The binder covers a helical surface of a MarR-family DNA-binding transcriptional regulator from Hyphomicrobiales, where a patch of leucine, proline and alanine lies between acidic side chains. It is an 89-residue minibinder that meets this surface mainly through its second and third helices.

Target sequence: MNRLDLLGFMPFRLNRLATEFSNALAADYARFGIDIPEWRVLATLGMHDAPRSANYVVRCTRTHKSRISRAVGQLAALGFVERLESGDDRREIMLQLTPRGREVYEELLPLLLAREQTLLSCLSPAQASALDDILLTLERSLDLVSHKNRAG

Starting binder sequence: MTAVERALLLLDEYEREAREFIRLARRYFNPDNEHYVVNNAEKNLFQIKAHRGFIRRGGRPSPLALEMITSFHGNYKAAAEKALAEALQ

In silico complex, binder last:
């Protein structure tokens, strides 16, 4: 295979980098008995104090519905996530963190932020800022949920 | 002093320092370096506020979370201080 053709193709480059970033975090997930799909559910729910639908999690993570469904099942079995009936006015199953799931999220969040900081430490401040601007431009052009400020 | 009181004091100090770095970055850095410091300080403020809220709702201070928040704070602080020293030359 001609490495120049693949290594210069931007979708391949981005996917390869995303895979390596995710692998760097894998040991941190394993500490809590979970893997990447479970973390994506925990993180999405942990960002909010209110219940969210499985479809909301699918949209936020861009993860296949079947993978999210499986991850929710695993998290429920671990006691980290619970399903709520959204009442008689709504038919969607709503999800939220249990108290134990919240504890796991609160410990994992700082660990993963520290790992991200390490992964990006090869970038100068100018490069880090430019990367963020480029990603925001691409996300906007693709109609993805926009990240405006990662502090909150 | 209780573990809760110690944790809250530590989180308050990190918040104070993060806010000061945002102020300094906005005053002395070009837009690219300002953006870097602000983004990192805001990530740190996010996790500080999250853990403080967890503690105030009755959660126990997590030694792991506090260790990682401390590491995060020190790492971007060192880079921000280097950039500030260069900006003031």
């Amino acid at each position: 295979m001609n490495r120049l053709d693949l290594l210069g193709f931007m979708p391949f480059r981005l996917n390869r980098l995303a895979t390596e970033f995710s692998n760097a975090l894998a040991a941190d997930y394993a500490r809590f008995g979970i893997d990447i799909p479970e973390w994506r559910v925990l993180a999405t729910l942990g960002m909010h104090d209110a219940p969210r639908s499985a479809n909301y999690v699918v949209r936020c993570t861009r993860t296949h519905k079947s993978r999210i469904s499986r991850a929710v099942g695993q998290l429920a079995a671990l006691g980290f996530v619970e399903r709520l009936e959204s009442g008689d006015d709504r038919r969607e199953i709503m999800l939220q963190l249990t108290p134990r799931g919240r504890e796991v999220y609160e410990e994992l969040l700082p660990l993963l932020l520290a790992r991200e900081q390490t992964l990006l430490s090869c970038l100068s401040p100018a490069q880090a800022s430019a990367l963020d601007d480029i990603l925001l431009t691409l996300e906007r052009s693709l109609d993805l949920v926009s990240h405006k400020n990662r502090a909150g | 002093m209780t573990a809760v009181e110690r944790a809250l004091l530590l989180l308050d100090e990190y918040e104070r320092e993060a806010r000061e770095f945002i102020r300094l970055a906005r005053r002395y850095f070009n837009p690219d370096n300002e953006h870097y410091v602000v983004n990192n300080a805001e990530k740190n403020l996010f996790q500080i506020k999250a853990h403080r809220g967890f503690i105030r709702r009755g959660g126990r201070p997590s030694p792991l979370a506090l260790e990682m928040i401390t590491s995060f704070h020190g790492n971007y602080k060192a880079a921000a201080e280097k950039a500030l020293a260069e900006a003031l030359q």

All structures and outcomes here are computed, not measured. Each variant is made from, and compared with, the reference: the best design so far.

Binder Glu42 has no steady target contact, and Leu64 grazes target Arg31. Is a variant with Glu42 to Ala and Leu64 to Tyr better, worse or the same?

Result: Predicted to be far worse, with no reliable pose. Tyrosine may crowd the interface edge, but neither substitution is tested alone.

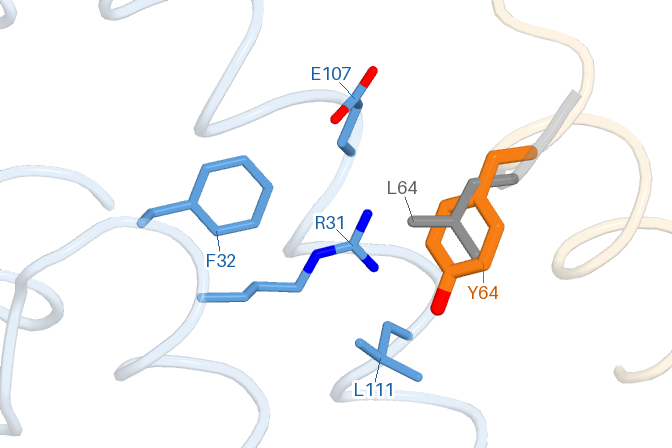
Leu64 to Tyr, with the old side chain gray, the new one orange, and target residues including Arg31 and Leu111 blue. In every panel, a dashed line is a polar contact in that particular model; the text counts only contacts that most of the models share.

Binder Phe46 rests on target Leu109, and binder Met68 on target Pro110, Leu111 and Ala114. Is Phe46 to Leu with Met68 to Ala deleterious?

Result: No, it is predicted to be advantageous, and both substitutions enter the reference. Leu46 meets target Met47, while Ala68 makes only light contact. The pose shifts, and binder Tyr36 gains a backbone hydrogen bond with target Asp132. Smaller side chains may let the helices settle better, though the credit cannot be divided.

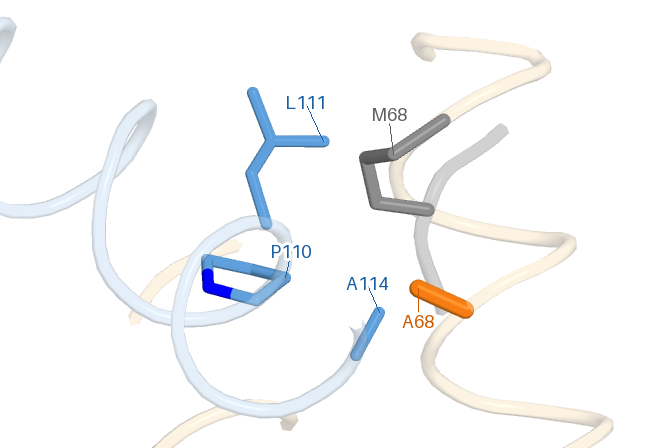
Met68 to Ala beside target Pro110, Leu111 and Ala114.

Binder Val38 lacks a steady contact, while Arg57 lies against target Arg102 and forms a salt bridge with target Glu106. Is Val38 to Asp with Arg57 to Glu worth making?

Result: Probably not; binding is predicted to fall sharply, and no clear pose emerges. Added negative charge probably suits this acidic surface poorly.

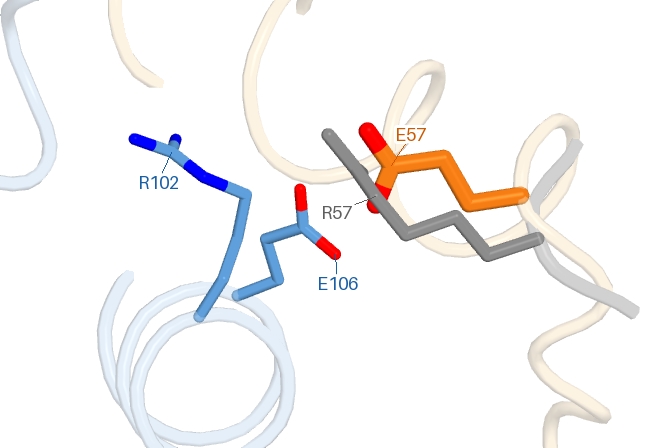
Arg57 to Glu, overlaid on the reference pose, near target Arg102 and Glu106.

On the binder's third helix, Leu64 brushes target Leu111 and Phe72 rests on target Gln117. Should a variant with Leu64 to Lys and Phe72 to Tyr bind worse?

Result: Yes, far worse in the prediction, with its placement uncertain. The new charge or the added hydroxyl could be responsible.

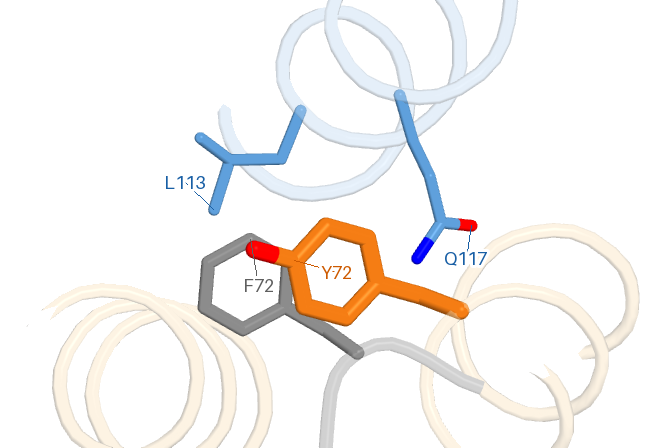
Phe72 to Tyr beside target Leu113 and Gln117.

Binder Gln47 covers target Leu109, Pro110 and Leu113, and binder Ile69 just reaches that proline. Suppose Gln47 to Arg and Ile69 to Trp were present: would the binder be poorer?

Result: Yes, a much poorer one is predicted, without a settled pose. Two larger side chains, one charged, may not fit over this nonpolar patch.

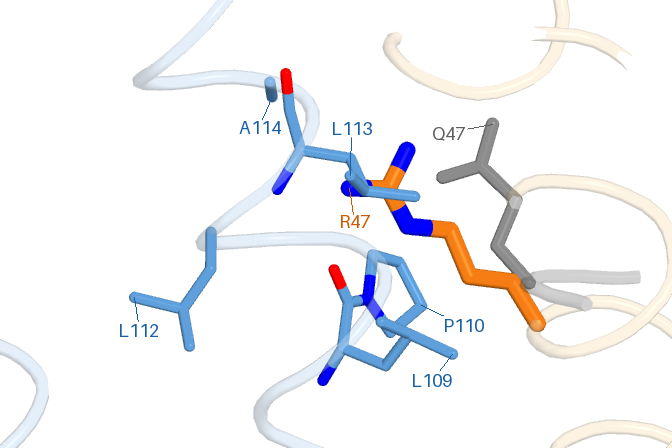
Gln47 to Arg, overlaid on the reference pose, near target Leu109, Pro110 and Leu113.

Binder Lys43 lies against target Leu113 and pairs with target Glu116, as binder Arg57 pairs with target Glu106. Is Lys43 to Arg with Arg57 to Ser better, worse or the same?

Result: Computed to be far worse, with no dependable pose. Serine cannot keep a salt bridge, although the change at position 43 could also explain the loss.

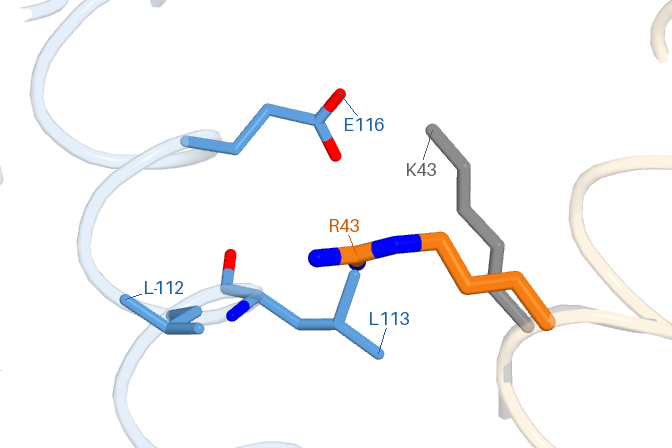
Lys43 to Arg, overlaid on the reference pose, near target Leu113 and Glu116.

Binder Ala65, on the third helix, sits against target Pro110. Is Ala65 to Tyr deleterious?

Result: Yes, strongly so in the prediction. Tyrosine still touches the proline, but binder Gln47 loses it, and binder Phe54 loses target Glu106. The ring probably wedges the second helix away.

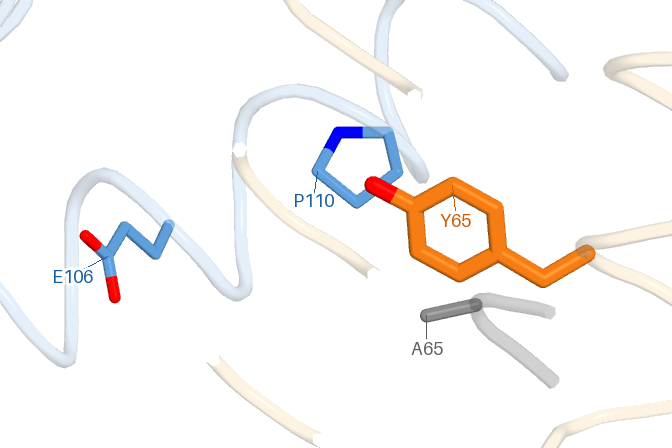
Ala65 to Tyr beside target Glu106 and Pro110.

Binder Ser71 skims target Gln117, which binder Phe72 contacts more fully. Is Ser71 to Leu with Phe72 to Tyr worthwhile?

Result: Probably not; predicted binding drops steeply and the pose is unresolved. Both variants containing Tyr72 fare badly, which casts suspicion on the hydroxyl without isolating it.

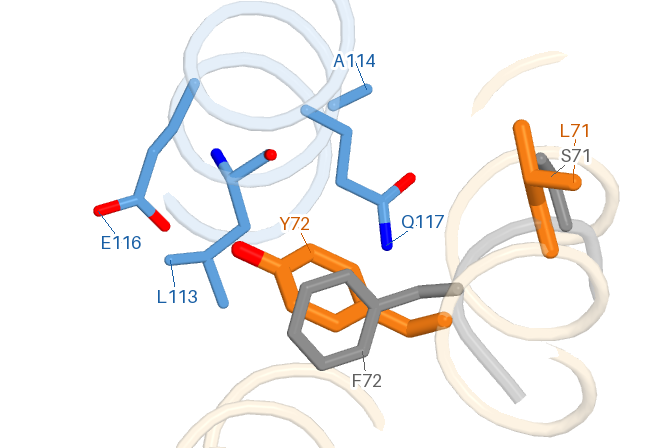
Ser71 to Leu and Phe72 to Tyr, overlaid on the reference pose, near target Leu113, Ala114 and Gln117.

Binder Ala68 lightly touches target Pro110, Ala114 and Gln117. Should the Ala68 to Val variant bind worse?

Result: Yes, it is expected to bind far worse, and it cannot be placed reliably. Valine branches close to the backbone, which may strain the helix or its fit against the target.

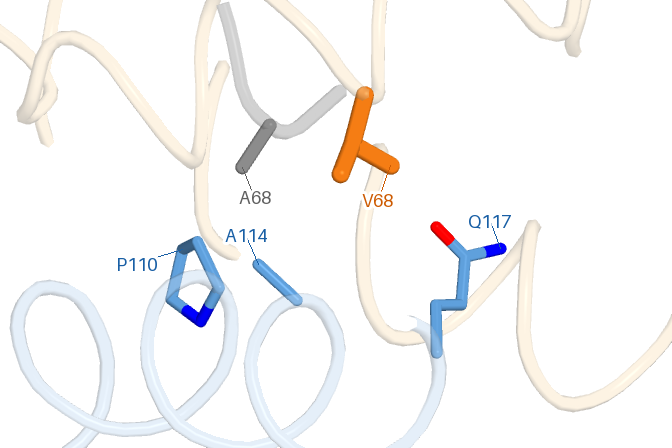
Ala68 to Val beside target Pro110, Ala114 and Gln117.

Binder Lys43, on the second helix, touches target Leu113 and bridges to target Glu116. Suppose Lys43 to Arg were present alone: would the binder be poorer?

Result: Yes, far poorer as modelled, with no convincing pose. Positive charge is apparently not enough; arginine's broad, flat tip may not fit where lysine's does.

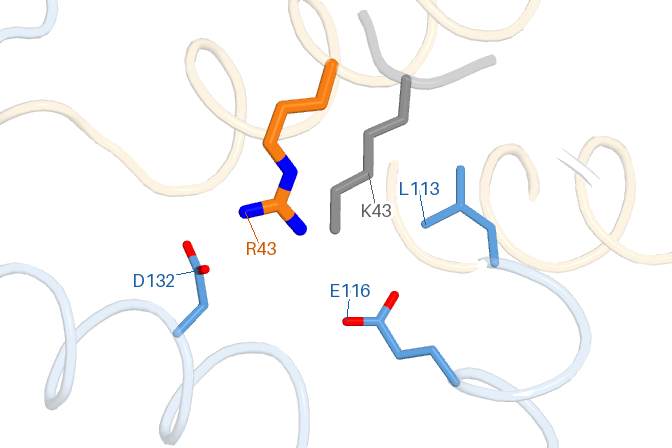
Lys43 to Arg with target Leu113, Glu116 and Asp132.

Binder Ala50 sits against target Glu106 and Leu109, while binder Ala68 skims the patch around target Ala114. Is Ala50 to Thr with Ala68 to Leu better, worse or the same?

Result: Predicted to be about the same, so the reference stays. Thr50 keeps both contacts, and Leu68 meets target Leu111 and Ala114 in a shifted pose. That leucine is tolerated here suggests valine's problem is shape rather than size.

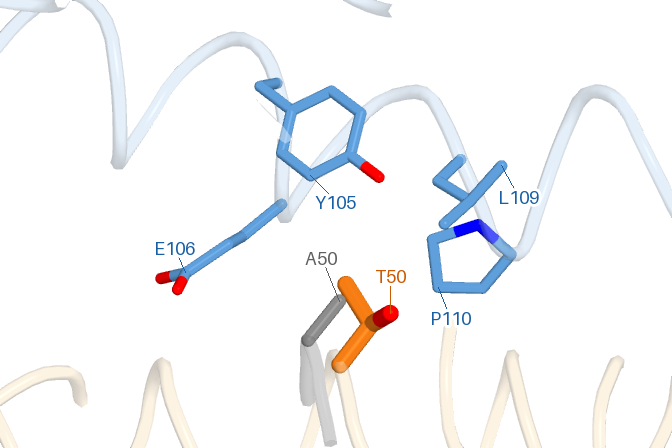
Ala50 to Thr beside target Glu106, Leu109 and Pro110.

Binder His35, early in the second helix, hydrogen-bonds to target Asp132 and touches target Leu136. Is His35 to Lys deleterious?

Result: No, a large gain is predicted, and this variant becomes the reference. Lys35 lies along target Ser129 and forms salt bridges with target Asp132 and Asp133. As the pose shifts, binder Asp32 gains a hydrogen bond to that serine, while binder Tyr36 loses target Asp132. A flexible, positive side chain serving two acids probably explains the gain.

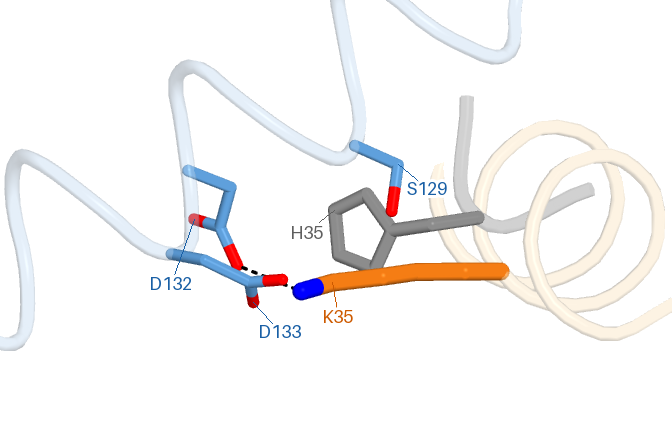
His35 to Lys, with the old binder overlaid on the new pose, near target Ser129, Asp132 and Asp133.

Binder Leu46 now grazes target Leu109 and Leu113, and binder Gly53 just reaches target Glu106. Is Leu46 to Asn with Gly53 to Lys worth making?

Result: Probably not; binding is predicted to fall greatly. Lys53 forms a salt bridge with target Asp49, but Asn46 has no steady partner, and binder Asn40 and Gln47 lose their hydrogen bonds to the target. The new bridge apparently cannot offset a loosened centre.

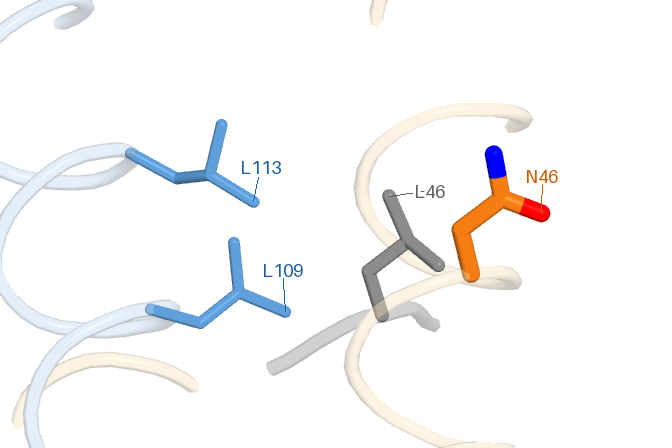
Leu46 to Asn beside target Leu109 and Leu113.

Binder Lys35 pairs with target Asp132 and Asp133. Should the Lys35 to Arg variant bind worse?

Result: No, about the same binding is expected, and lysine stays. Arginine keeps both salt bridges and adds hydrogen bonds to target Ser129, so charge seems to matter more than shape here.

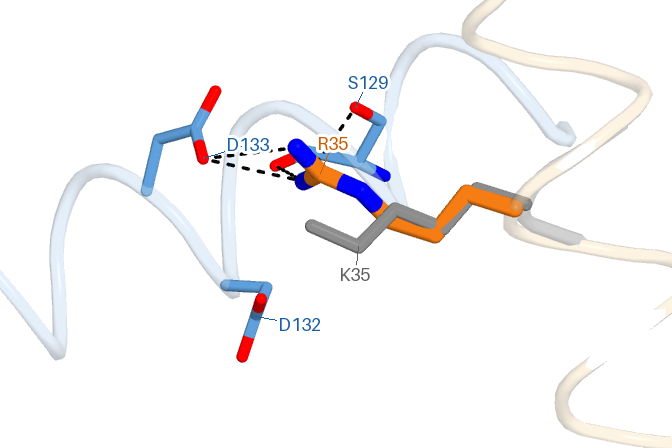
Lys35 to Arg beside target Ser129, Asp132 and Asp133.

Binder Gln47 touches target Pro110 and Leu113 and hydrogen-bonds to the proline's backbone, while binder Ser71 brushes target Gln117. Suppose Gln47 to Leu and Ser71 to Phe were present: would the binder be poorer?

Result: Yes, predicted to be much poorer. Leu47 covers the nonpolar patch but cannot make the hydrogen bond, Phe71 makes only glancing contacts, and binder Asn40 loses its bond to target Gln117. The missing polar contacts are a plausible cause.

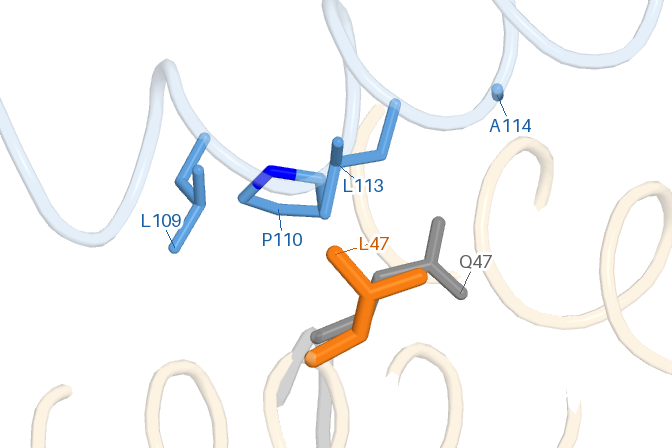
Gln47 to Leu beside target Leu109, Pro110 and Leu113.

Binder Lys43 still contacts target Leu113 and Glu116. Is Lys43 to Phe better, worse or the same?

Result: Far worse by prediction, with the pose in doubt. A ring might suit the leucine, but it cannot replace the salt bridge.

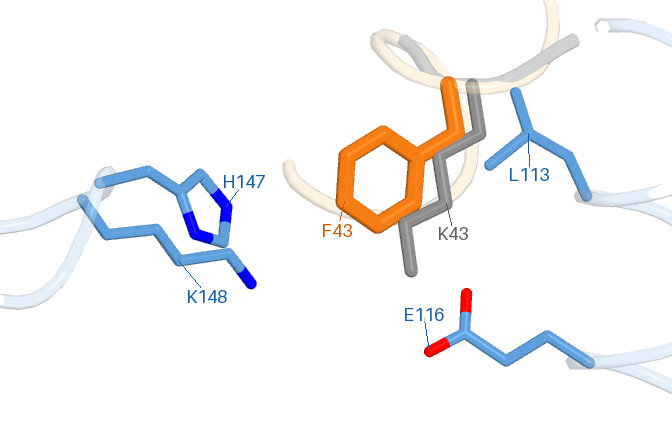
Lys43 to Phe near target Leu113 and Glu116.

Binder Asp32 touches target Ala126 and hydrogen-bonds to target Ser129, while binder Lys43 pairs with target Glu116. Is Asp32 to Glu with Lys43 to Glu deleterious?

Result: Yes, severely so as computed, leaving no trustworthy pose. Charge reversal at position 43 probably turns attraction into repulsion; the contribution of Glu32 is unknown.

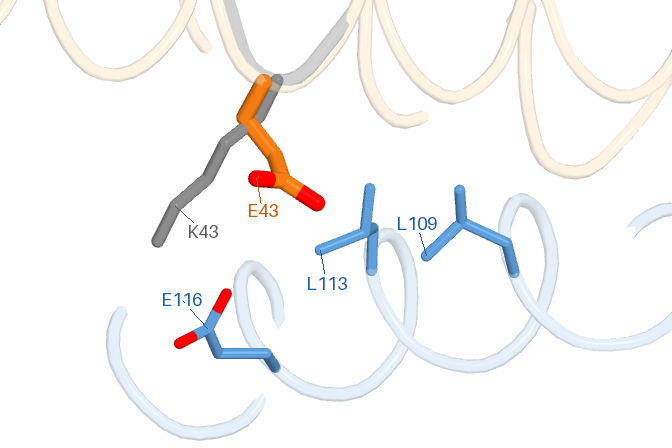
Lys43 to Glu, overlaid on the reference pose, near target Leu109, Leu113 and Glu116.

Binder Ala50 nestles among target Glu106, Leu109 and Pro110. Binder Phe72 covers target Leu113 and Gln117, with a backbone hydrogen bond to the latter. Is Ala50 to Lys with Phe72 to His worthwhile?

Result: Probably not; a large loss of binding is predicted, with no firm placement. Lysine may be too long for its site, or histidine too polar for the leucine.

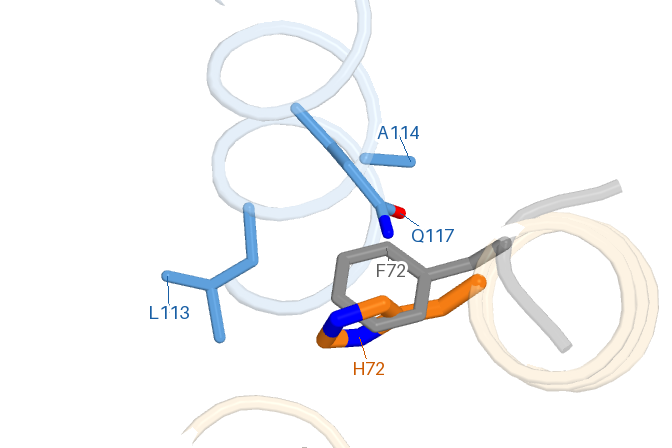
Phe72 to His beside target Leu113, Ala114 and Gln117.

The best design overall carries His35 to Lys, Phe46 to Leu and Met68 to Ala. It is predicted to bind far better than the start, with a confidently modelled interface.

Final binder sequence: MTAVERALLLLDEYEREAREFIRLARRYFNPDNEKYVVNNAEKNLLQIKAHRGFIRRGGRPSPLALEAITSFHGNYKAAAEKALAEALQ

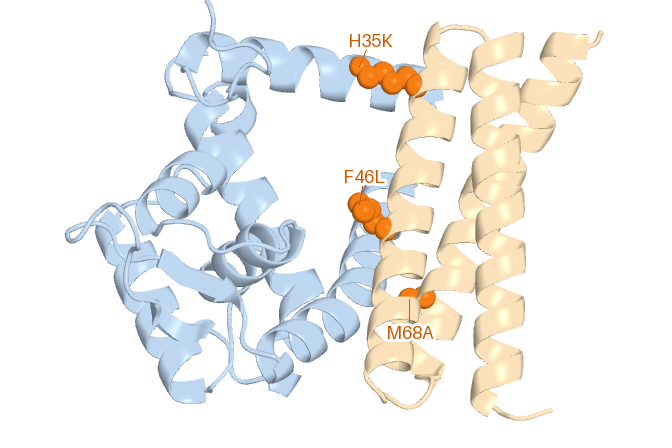
The whole final complex, with the target pale blue, the binder pale orange and side chains that differ from the start as orange spheres.

The predictions favor lysine or arginine at binder position 35, facing target Asp132 and Asp133, and specifically lysine at 43, facing target Glu116. Around target Pro110, they favor binder Gln47 with its hydrogen bond, small side chains at 50 and 65, and Leu46 together with Ala68; Leu68 is tolerated alongside Thr50. They also support keeping binder Arg57 by target Glu106 and binder Phe72 over target Leu113 and Gln117, although positions 47, 50, 57 and 72 are only ever changed along with another. They argue against new acids facing this acidic surface, a bulky ring at 65, valine at 68, and trading central hydrogen bonds for contacts at the edge.